The target is a dienelactone hydrolase domain-containing protein from Paniceae.

Target sequence: MAMQQSGSDKHSRASGRRAMASAQCFLCLTVLLAGTAATAKAERSECLDNPPDMSQRGGEAGVIFNDLPGGFRAYVTGAASSSRAIVLASDVFGFEAPLLRQIADKVSEAGYFVVVPDFFNGDYLDSSKNISEWIKLHSQVKAAKDAKPLFAAFKKEGKSIGVGGYCWGGKFSVEMGKTSDVKVVSISHPYIVTTDDMKEVKCPIEILGAQYDEVAPPKLVYQYVSVLRHRTEIPYYAKVFPGVAHGFACRYNTTDPFAVKTAEQALGLMIDWFDKYLK

Starting binder sequence: MKKRKVRIRFDPDNPSDVEFSAEYGPDDDGEFSSDDIDEDDFDKYLDNLIKLYDKVQEIKKKK

Modelled complex:
């Protein structure tokens, strides 16, 4: 009896489940593509659900800076002298959202220099626009290329850089995570992030999903983990939050204690992730 | 060296409340580590979560 393998492998191979697991991974990809078509229809709906409440402005600790490297204006908060910088990438509603700026301020309180760029140059998605046409004008891949000078400037200042992203910003963040410029990525309820993206990310990655998200459903989060578990060179963390939907982390109802508590948990996890991997 | 620690945590009463992580460093949560997790068991667990999600969605569509 050969004892080269531990008993665990032998105990697991009594059935045809390996063949089923491989076929199941192929079926999950097929369902993912079909879900992408349905997700595109649902994405238009959920991407416009619960737009930011602009009346919640107040108490901002940061300022608008109009001429960052790369030509960006941005909300900037935290000490410029910090050796650790965070870029927060917004959802499709853009960088003016009060809750997003409150998130940026809380991240800065954890010791980070925080920048929330205007990737859309004022052209935010709203109910008068078609998301399928809008995304052609505002590709996350293009935005990641356009942001290279910003990240280069931070590196030239000796800063270690992390990226956090919401929805649209989740894909931007993953694109930056494929480069050597970024040390850590955290994404919440992402939009257009695929399992192929998970094959290419080069840094620690956190994924914060929502139970009722039809844009990035729990099944897709499990499929991200299925890819990441085989990539032993990078740390990952993934969580599906119960009782919440797409947008929960950055455009939640501030009068709903459950929504507030859940969004604060996601924020805490993101800061903890940055603390672990940004030195 | 195998220093990467893999962890799975879920709520049995709400299977959608689930966490996965793989990190380097000591594991203080009950002293379990990824070295104790059978790769086939992890694959089965992920497959079961996907199947459970699909079953829940089928039930919702029939309502």
């Amino acid at each position: 009896m050969a004892m080269q393998q531990s008993g665990s492998d032998k105990h697991s191979r009594a059935s045809g489940r390996r063949a089923m697991a491989s076929a199941q991974c192929f079926l999950c990809l097929t369902v993912l593509l079909a879900g992408t078509a349905a997700t595109a229809k649902a994405e238009r709906s959920e991407c416009l659900d619960n737009p930011p409440d602009m009346s919640q402005r107040g108490g901002e600790a940061g300022v608008i800076f109009n001429d960052l490297p790369g030509g960006f204006r941005a909300y900037v908060t935290g000490a410029a002298s910090s050796s650790r910088a965070i870029v927060l990438a917004s959802d499709v509603f853009g960088f003016e959202a009060p809750l997003l700026r409150q998130i940026a301020d809380k991240v800065s309180e954890a010791g980070y220099f925080v920048v929330v760029p205007d990737f859309f140059n004022g052209d935010y998605l709203d109910s008068s626009k078609n998301i399928s046409e809008w995304i052609k004008l505002h590709s996350q891949v293009k935005a990641a290329k356009d942001a290279k000078p910003l990240f280069a400037a931070f590196k030239k200042e000796g800063k270690s850089i992390g990226v956090g992203g919401y929805c649209w910003g989740g894909k931007f963040s993953v694109e930056m995570g494929k480069t050597s410029d970024v040390k850590v990525v955290s994404i919440s309820h992402p939009y257009i992030v695929t399992t192929d993206d998970m094959k290419e990310v080069k840094c620690p990655i956190e994924i914060l999903g929502a139970q009722y998200d039809e844009v990035a459903p729990p099944k897709l989060v499990y499929q991200y983990v299925s890819v990441l578990r085989h990539r032993t060179e990078i740390p990952y963390y993934a969580k599906v939050f119960p009782g919440v939907a797409h947008g929960f982390a950055c455009r939640y109802n501030t009068t709903d204690p459950f929504a507030v508590k859940t969004a604060e948990q996601a924020l805490g996890l993101m800061i903890d992730w940055f603390d672990k991997y940004l030195k | 060296m195998k220093k990467r620690k893999v962890r799975i945590r879920f709520d049995p009463d709400n299977p959608s409340d689930v966490e996965f992580s793989a990190e380097y460093g000591p594991d203080d949560d009950g002293e379990f580590s990824s070295d104790d997790i059978d790769e086939d068991d992890f694959d089965k667990y992920l497959d079961n979560l996907i199947k459970l999600y699909d079953k829940v969605q089928e039930i919702k569509k029939k309502k």

All structures and binding effects described here are computed, not measured.

## Mutant 1

Changing aspartate 47 to tyrosine and aspartate 54 to tryptophan, both in the binder's helix, gives a mutant predicted to bind more weakly than the starting design, which remains the parent. Asp47 has no stable target contact, whereas Asp54 forms a salt bridge with target Lys219. Tryptophan cannot supply that charge, a possible cause, but the mutant cannot be placed reliably on the target.

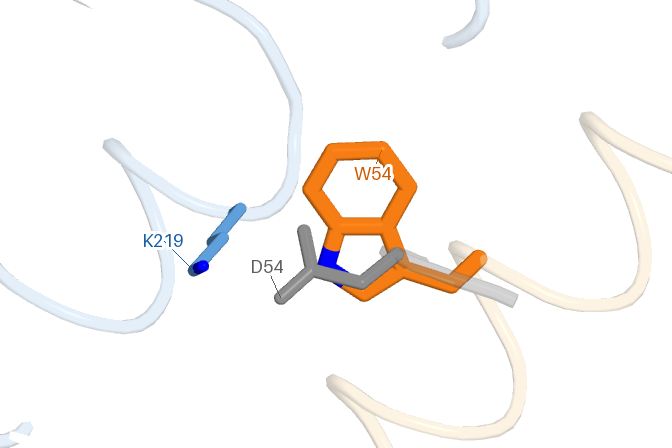
Aspartate 54 to tryptophan near target Lys219, with the old side chain gray, the new one orange and the target blue. Dashes in these pictures mark polar contacts in a single prediction; the text follows the consensus of the predictions, so the two can differ.

## Mutant 2

With arginine 4 changed to leucine and aspartate 54 to glutamine, the binder is predicted to bind much more weakly, and the parent is retained. Arg4, on the first strand, hydrogen-bonds to the target backbone at Arg231 and touches Thr232. Leucine cannot donate that bond, and glutamine cannot form a salt bridge with target Lys219. Either loss could matter, though the mutant's binding mode is uncertain.

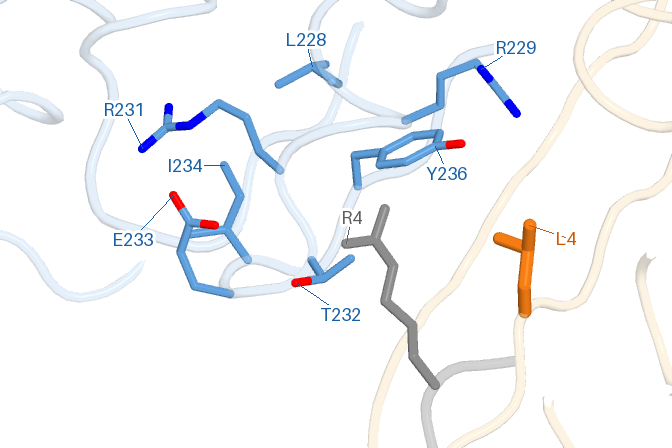
Arginine 4 to leucine, overlaid on the parent's pose near target Arg231 and Thr232.

## Mutant 3

This mutant changes valine 18 to glutamate, glutamate 23 to lysine and leucine 46 to phenylalanine. It is predicted to bind much more weakly and is discarded. On the binder's second strand, Val18 lies against target Val240 and Glu23 pairs with target Lys276; in the helix, Leu46 meets target Val225 and Ser226. No dependable pose emerges, so a buried charge, repulsion between lysines and crowding by the ring are only possible explanations.

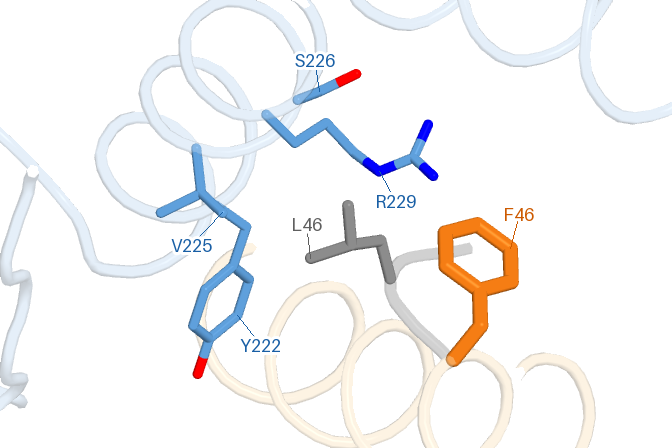
Leucine 46 to phenylalanine, overlaid on the parent's pose near target Val225 and Ser226.

## Mutant 4

Changing arginine 4 to lysine, glutamate 19 to isoleucine and isoleucine 50 to arginine is predicted to weaken binding, so the parent stands. Binder Glu19 forms a hydrogen bond with target Tyr237 and a salt bridge with Lys239, neither available to isoleucine. Binder Ile50 rests against target Tyr222 and Lys219, where arginine might be repelled. The new contacts cannot be modelled with confidence.

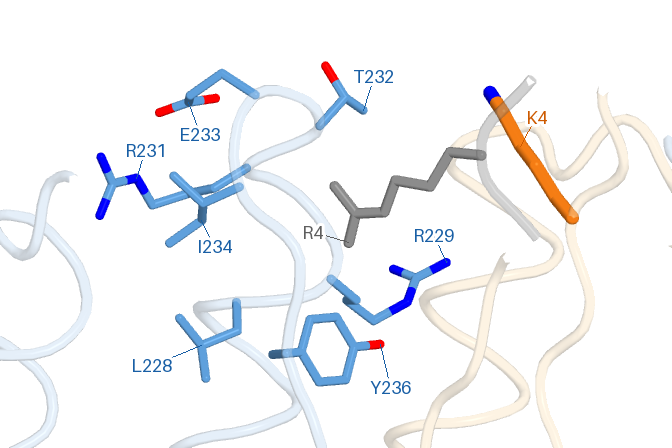
Arginine 4 to lysine, overlaid on the parent's pose near target Arg231 and Thr232.

## Mutant 5

With serine 16 changed to tyrosine and glutamate 39 to glutamine, the mutant is predicted to bind more tightly and becomes the parent. Loop residue 16 still touches target Gln211, and its ring now reaches Pro218. In the helix, residue 39 trades a salt bridge with target Arg229 for a hydrogen bond. The added nonpolar contact may help, but the binder also shifts and neither change is isolated.

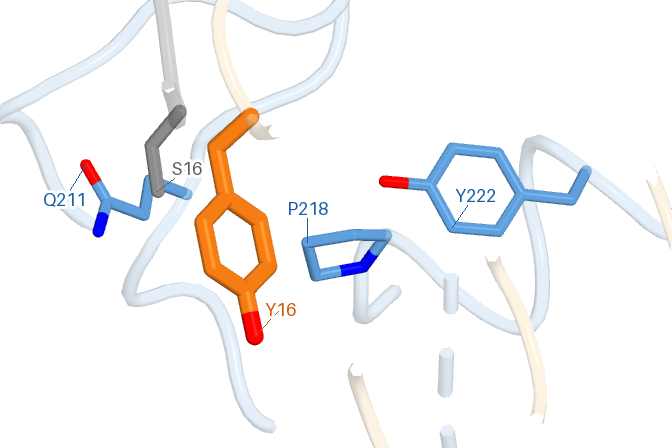
Serine 16 to tyrosine, with target Gln211, Pro218 and Tyr222.

## Mutant 6

Reverting glutamine 39 to glutamate while changing phenylalanine 42 to leucine is predicted to tighten binding, and both changes are kept. Glu39 makes a backbone hydrogen bond with target Arg229 rather than recovering its salt bridge. Phe42 touches target Val225 and Arg229, whereas Leu42 touches only Arg229. The binder moves and its Asp43 settles against Arg229, so the smaller side chain may let the helix seat better.

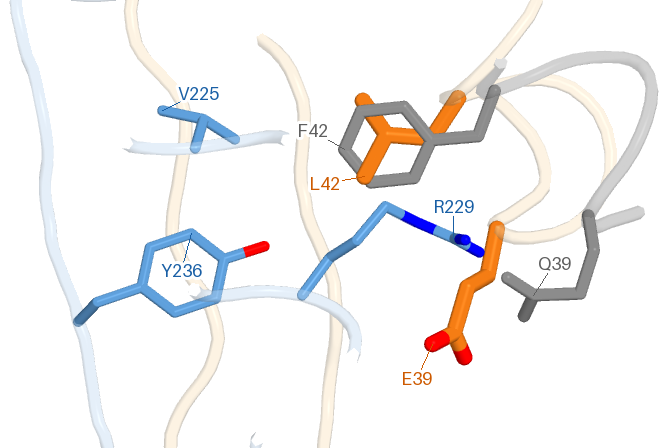
Phenylalanine 42 to leucine and glutamine 39 to glutamate, with target Val225, Arg229 and Tyr236.

## Mutant 7

Here the changes are lysine 5 to arginine, phenylalanine 10 to leucine and aspartate 27 to glutamate. The mutant is predicted to bind more tightly and replaces the parent. Positions 5 and 10 lie on the first strand and position 27 in a loop. None engages the target consistently before or after, so the contacts do not explain the gain.

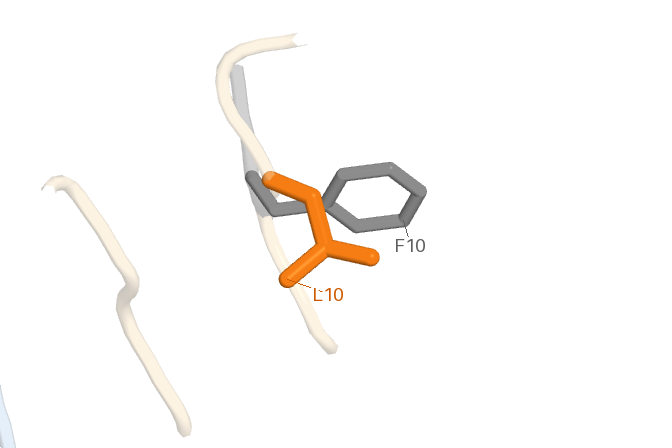
Phenylalanine 10 to leucine, with no target residue near enough to draw.

## Mutant 8

A mutant changing glutamate 19 to serine and leucine 42 to asparagine is predicted to bind much more weakly and is dropped. Ser19 still touches target Tyr237 and Lys239 but loses the hydrogen bond and salt bridge; Asn42 stays against target Arg229. The binder shifts, and its Arg4 releases the backbone of target Arg231. Together with mutant 4, this suggests that position 19 benefits from glutamate's reach and charge.

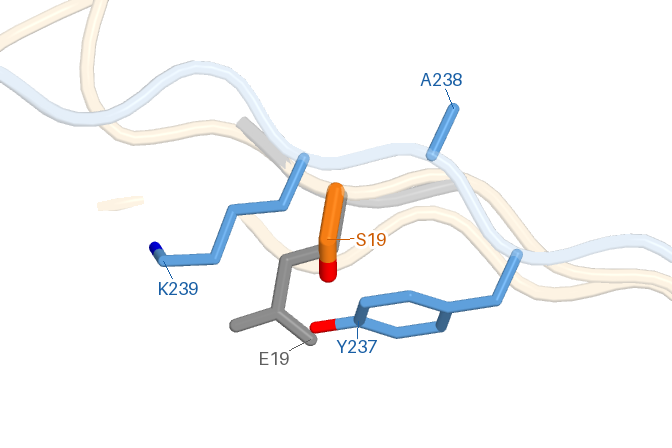
Glutamate 19 to serine near target Tyr237 and Lys239, with the parent overlaid on the new pose.

## Mutant 9

The single change of phenylalanine 20 to leucine is predicted to tighten binding and is carried forward. This second-strand residue keeps its backbone hydrogen bond with target Ala238 and its contacts with Tyr222 and Val225, though it no longer packs against Ala238. Binder Val18 transfers its packing from target Val240 to Tyr222. Leucine may fit this hydrophobic patch more easily than the bulkier ring.

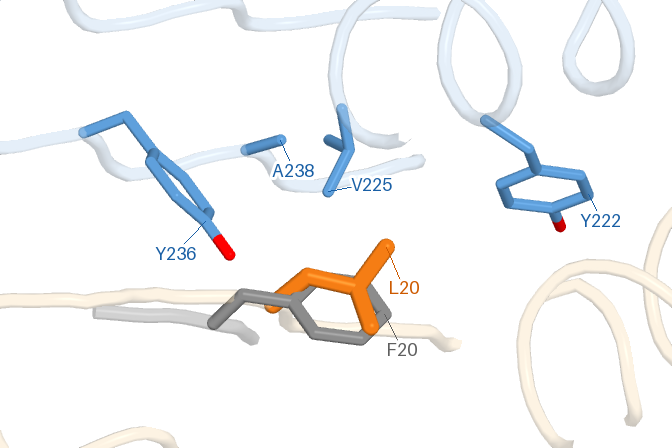
Phenylalanine 20 to leucine, with target Tyr222, Val225 and Ala238.

## Mutant 10

Changing glycine 25 to valine and glycine 30 to asparagine yields a new parent, predicted to bind more tightly. Neither position holds a lasting target contact in either design, and binder Leu20 loses contact with target Tyr222, so the interface offers no clear explanation. Replacing flexible glycines might steady the second strand and the following loop.

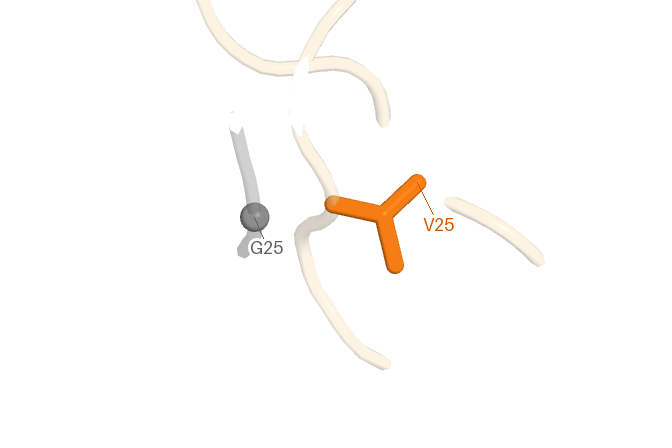
Glycine 25 to valine, with no target residue near enough to draw.

## Mutant 11

With arginine 4 changed to valine and glutamate 23 to valine, the binder is predicted to bind much more weakly, and neither change is kept. The parent's Arg4 hydrogen-bonds to the backbone of target Thr232, while Val4 makes no stable contact. Val23 still touches target Trp273 and Lys276 but forfeits the salt bridge to Lys276 and the hydrogen bond to Tyr277. These losses probably outweigh the contacts that binder Tyr24 gains as the pose shifts.

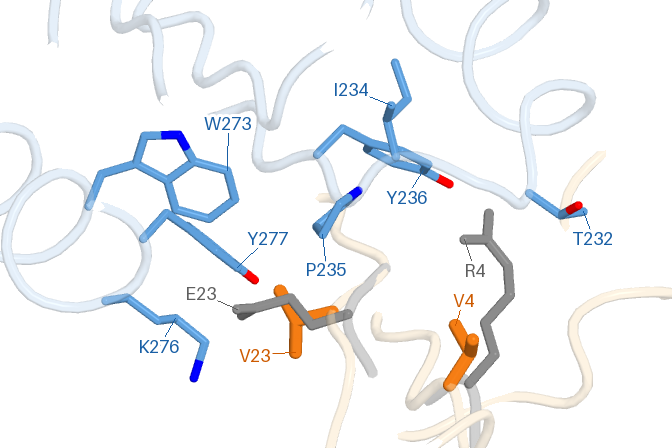
Glutamate 23 to valine and arginine 4 to valine, with target Thr232, Trp273, Lys276 and Tyr277.

## Mutant 12

Changing tyrosine 24 to asparagine and tyrosine 53 to arginine is predicted to weaken binding greatly, leaving the parent in place. Asn24 preserves the hydrogen bond to the backbone of target Thr232 but not the packing. In the helix, Tyr53 covers target Pro217, Pro218 and Lys219, a patch that arginine only grazes. Binder Glu23 also loses its hydrogen bond to target Tyr277. One or both rings probably supply useful contact surface.

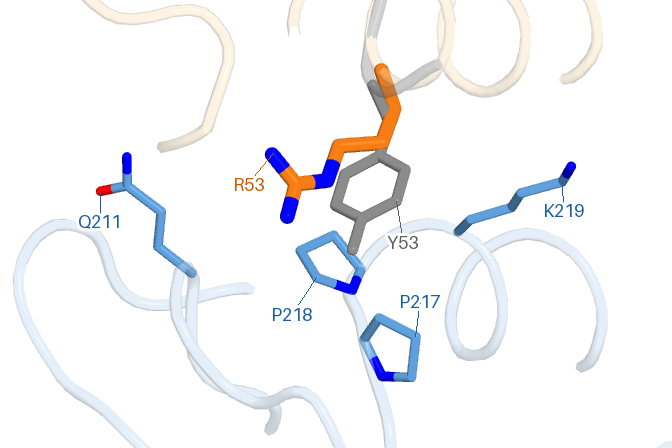
Tyrosine 53 to arginine, with target Gln211, Pro217, Pro218 and Lys219.

## Mutant 13

Changing only aspartate 17 to leucine gives a mutant predicted to bind much more weakly, which is discarded. Asp17, on the second strand, forms a salt bridge with target Lys239 and touches Pro242. Leucine keeps the Pro242 contact and adds target Gln211, Pro218 and Val240, but loses the bridge. Although nearby contacts also rearrange, the charge pair appears to be worth more than the extra packing.

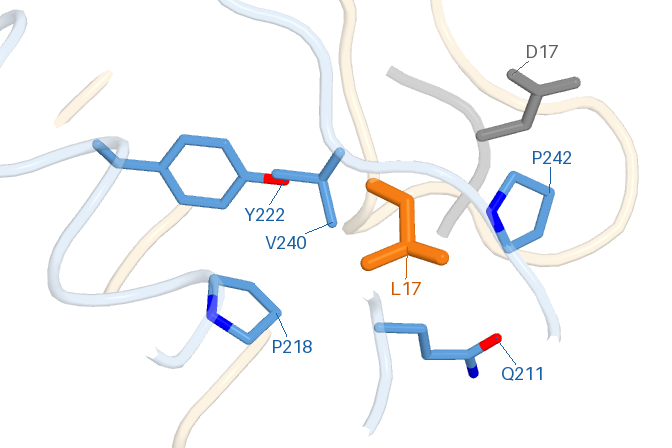
Aspartate 17 to leucine near target Gln211, Pro218, Val240 and Pro242, with the parent overlaid on the new pose.

## Mutant 14

In the helix, this mutant changes aspartate 40 to asparagine, leucine 49 to valine and isoleucine 50 to alanine. It is predicted to bind much more weakly and is not adopted. Residue 40 loses a marginal contact with target Arg229, and Val49 still reaches target Tyr222. Ala50 gives up isoleucine's contacts with target Lys219 and Tyr222, plausibly the largest cost.

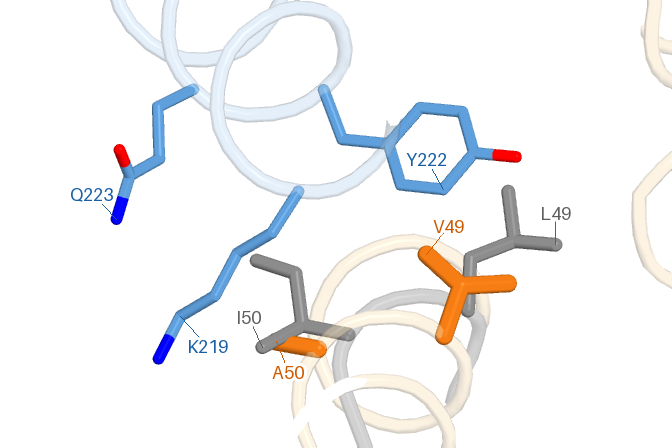
Isoleucine 50 to alanine and leucine 49 to valine, with target Lys219, Tyr222 and Gln223.

## Mutant 15

With alanine 22 changed to valine and aspartate 54 to glutamate, the mutant is predicted to bind much more weakly, and the parent is retained. Val22 keeps its backbone hydrogen bond with target Tyr236 and adds contact with Pro235, while Glu54 preserves the salt bridge to target Lys219. However, the binder moves, separating its Arg4 from target Thr232 and its Glu23 from target Trp273. Extra bulk at either changed position may be responsible.

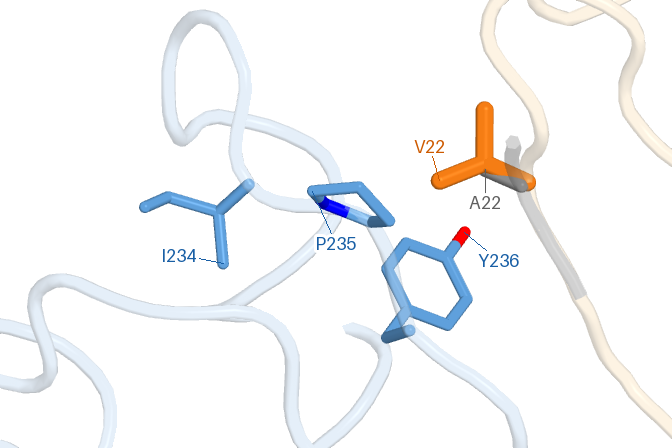
Alanine 22 to valine, with target Ile234, Pro235 and Tyr236.

## Final design and target preferences

Mutant 10 is the best design overall, predicted to bind much more tightly than the start through a confidently modelled interface. It carries Arg5, Leu10, Tyr16, Leu20, Val25, Glu27, Asn30 and Leu42 in place of the starting residues.

Final binder sequence: MKKRRVRIRLDPDNPYDVELSAEYVPEDDNEFSSDDIDEDDLDKYLDNLIKLYDKVQEIKKKK

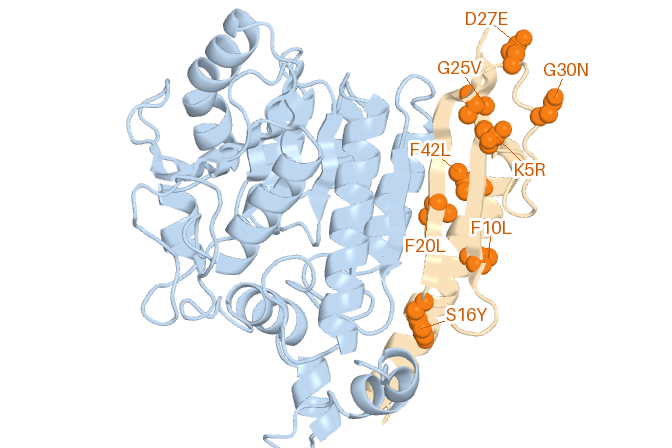
The final complex, with the target pale blue, the binder pale orange and side chains that differ from the start as orange spheres.

The predictions favor a binder strand whose backbone at positions 18, 20 and 22 pairs with target Val240, Ala238 and Tyr236. The clearest preferences, each tested alone, are leucine over phenylalanine at 20 and aspartate over leucine at 17, opposite target Lys239. Combined changes suggest keeping nonpolar Val18, small Ala22, acidic Glu19 and Glu23 for target Lys239 and Lys276, and Arg4 and Tyr24 for the target loop around Thr232.

Along the helix, the predictions favor leucine or isoleucine at 42, 46, 49 and 50, facing target Tyr222, Val225 and Arg229, with Asp43 and Asp54 pairing with target Arg229 and Lys219. Tyrosines at helix position 53 and loop position 16 suit the surface around target Pro218 and Gln211. Changes to avoid are those that remove the acids facing the target's lysines, strip packing surface from positions 50 and 53, or add bulk at 22 or 46, although most of these were tested only in combination.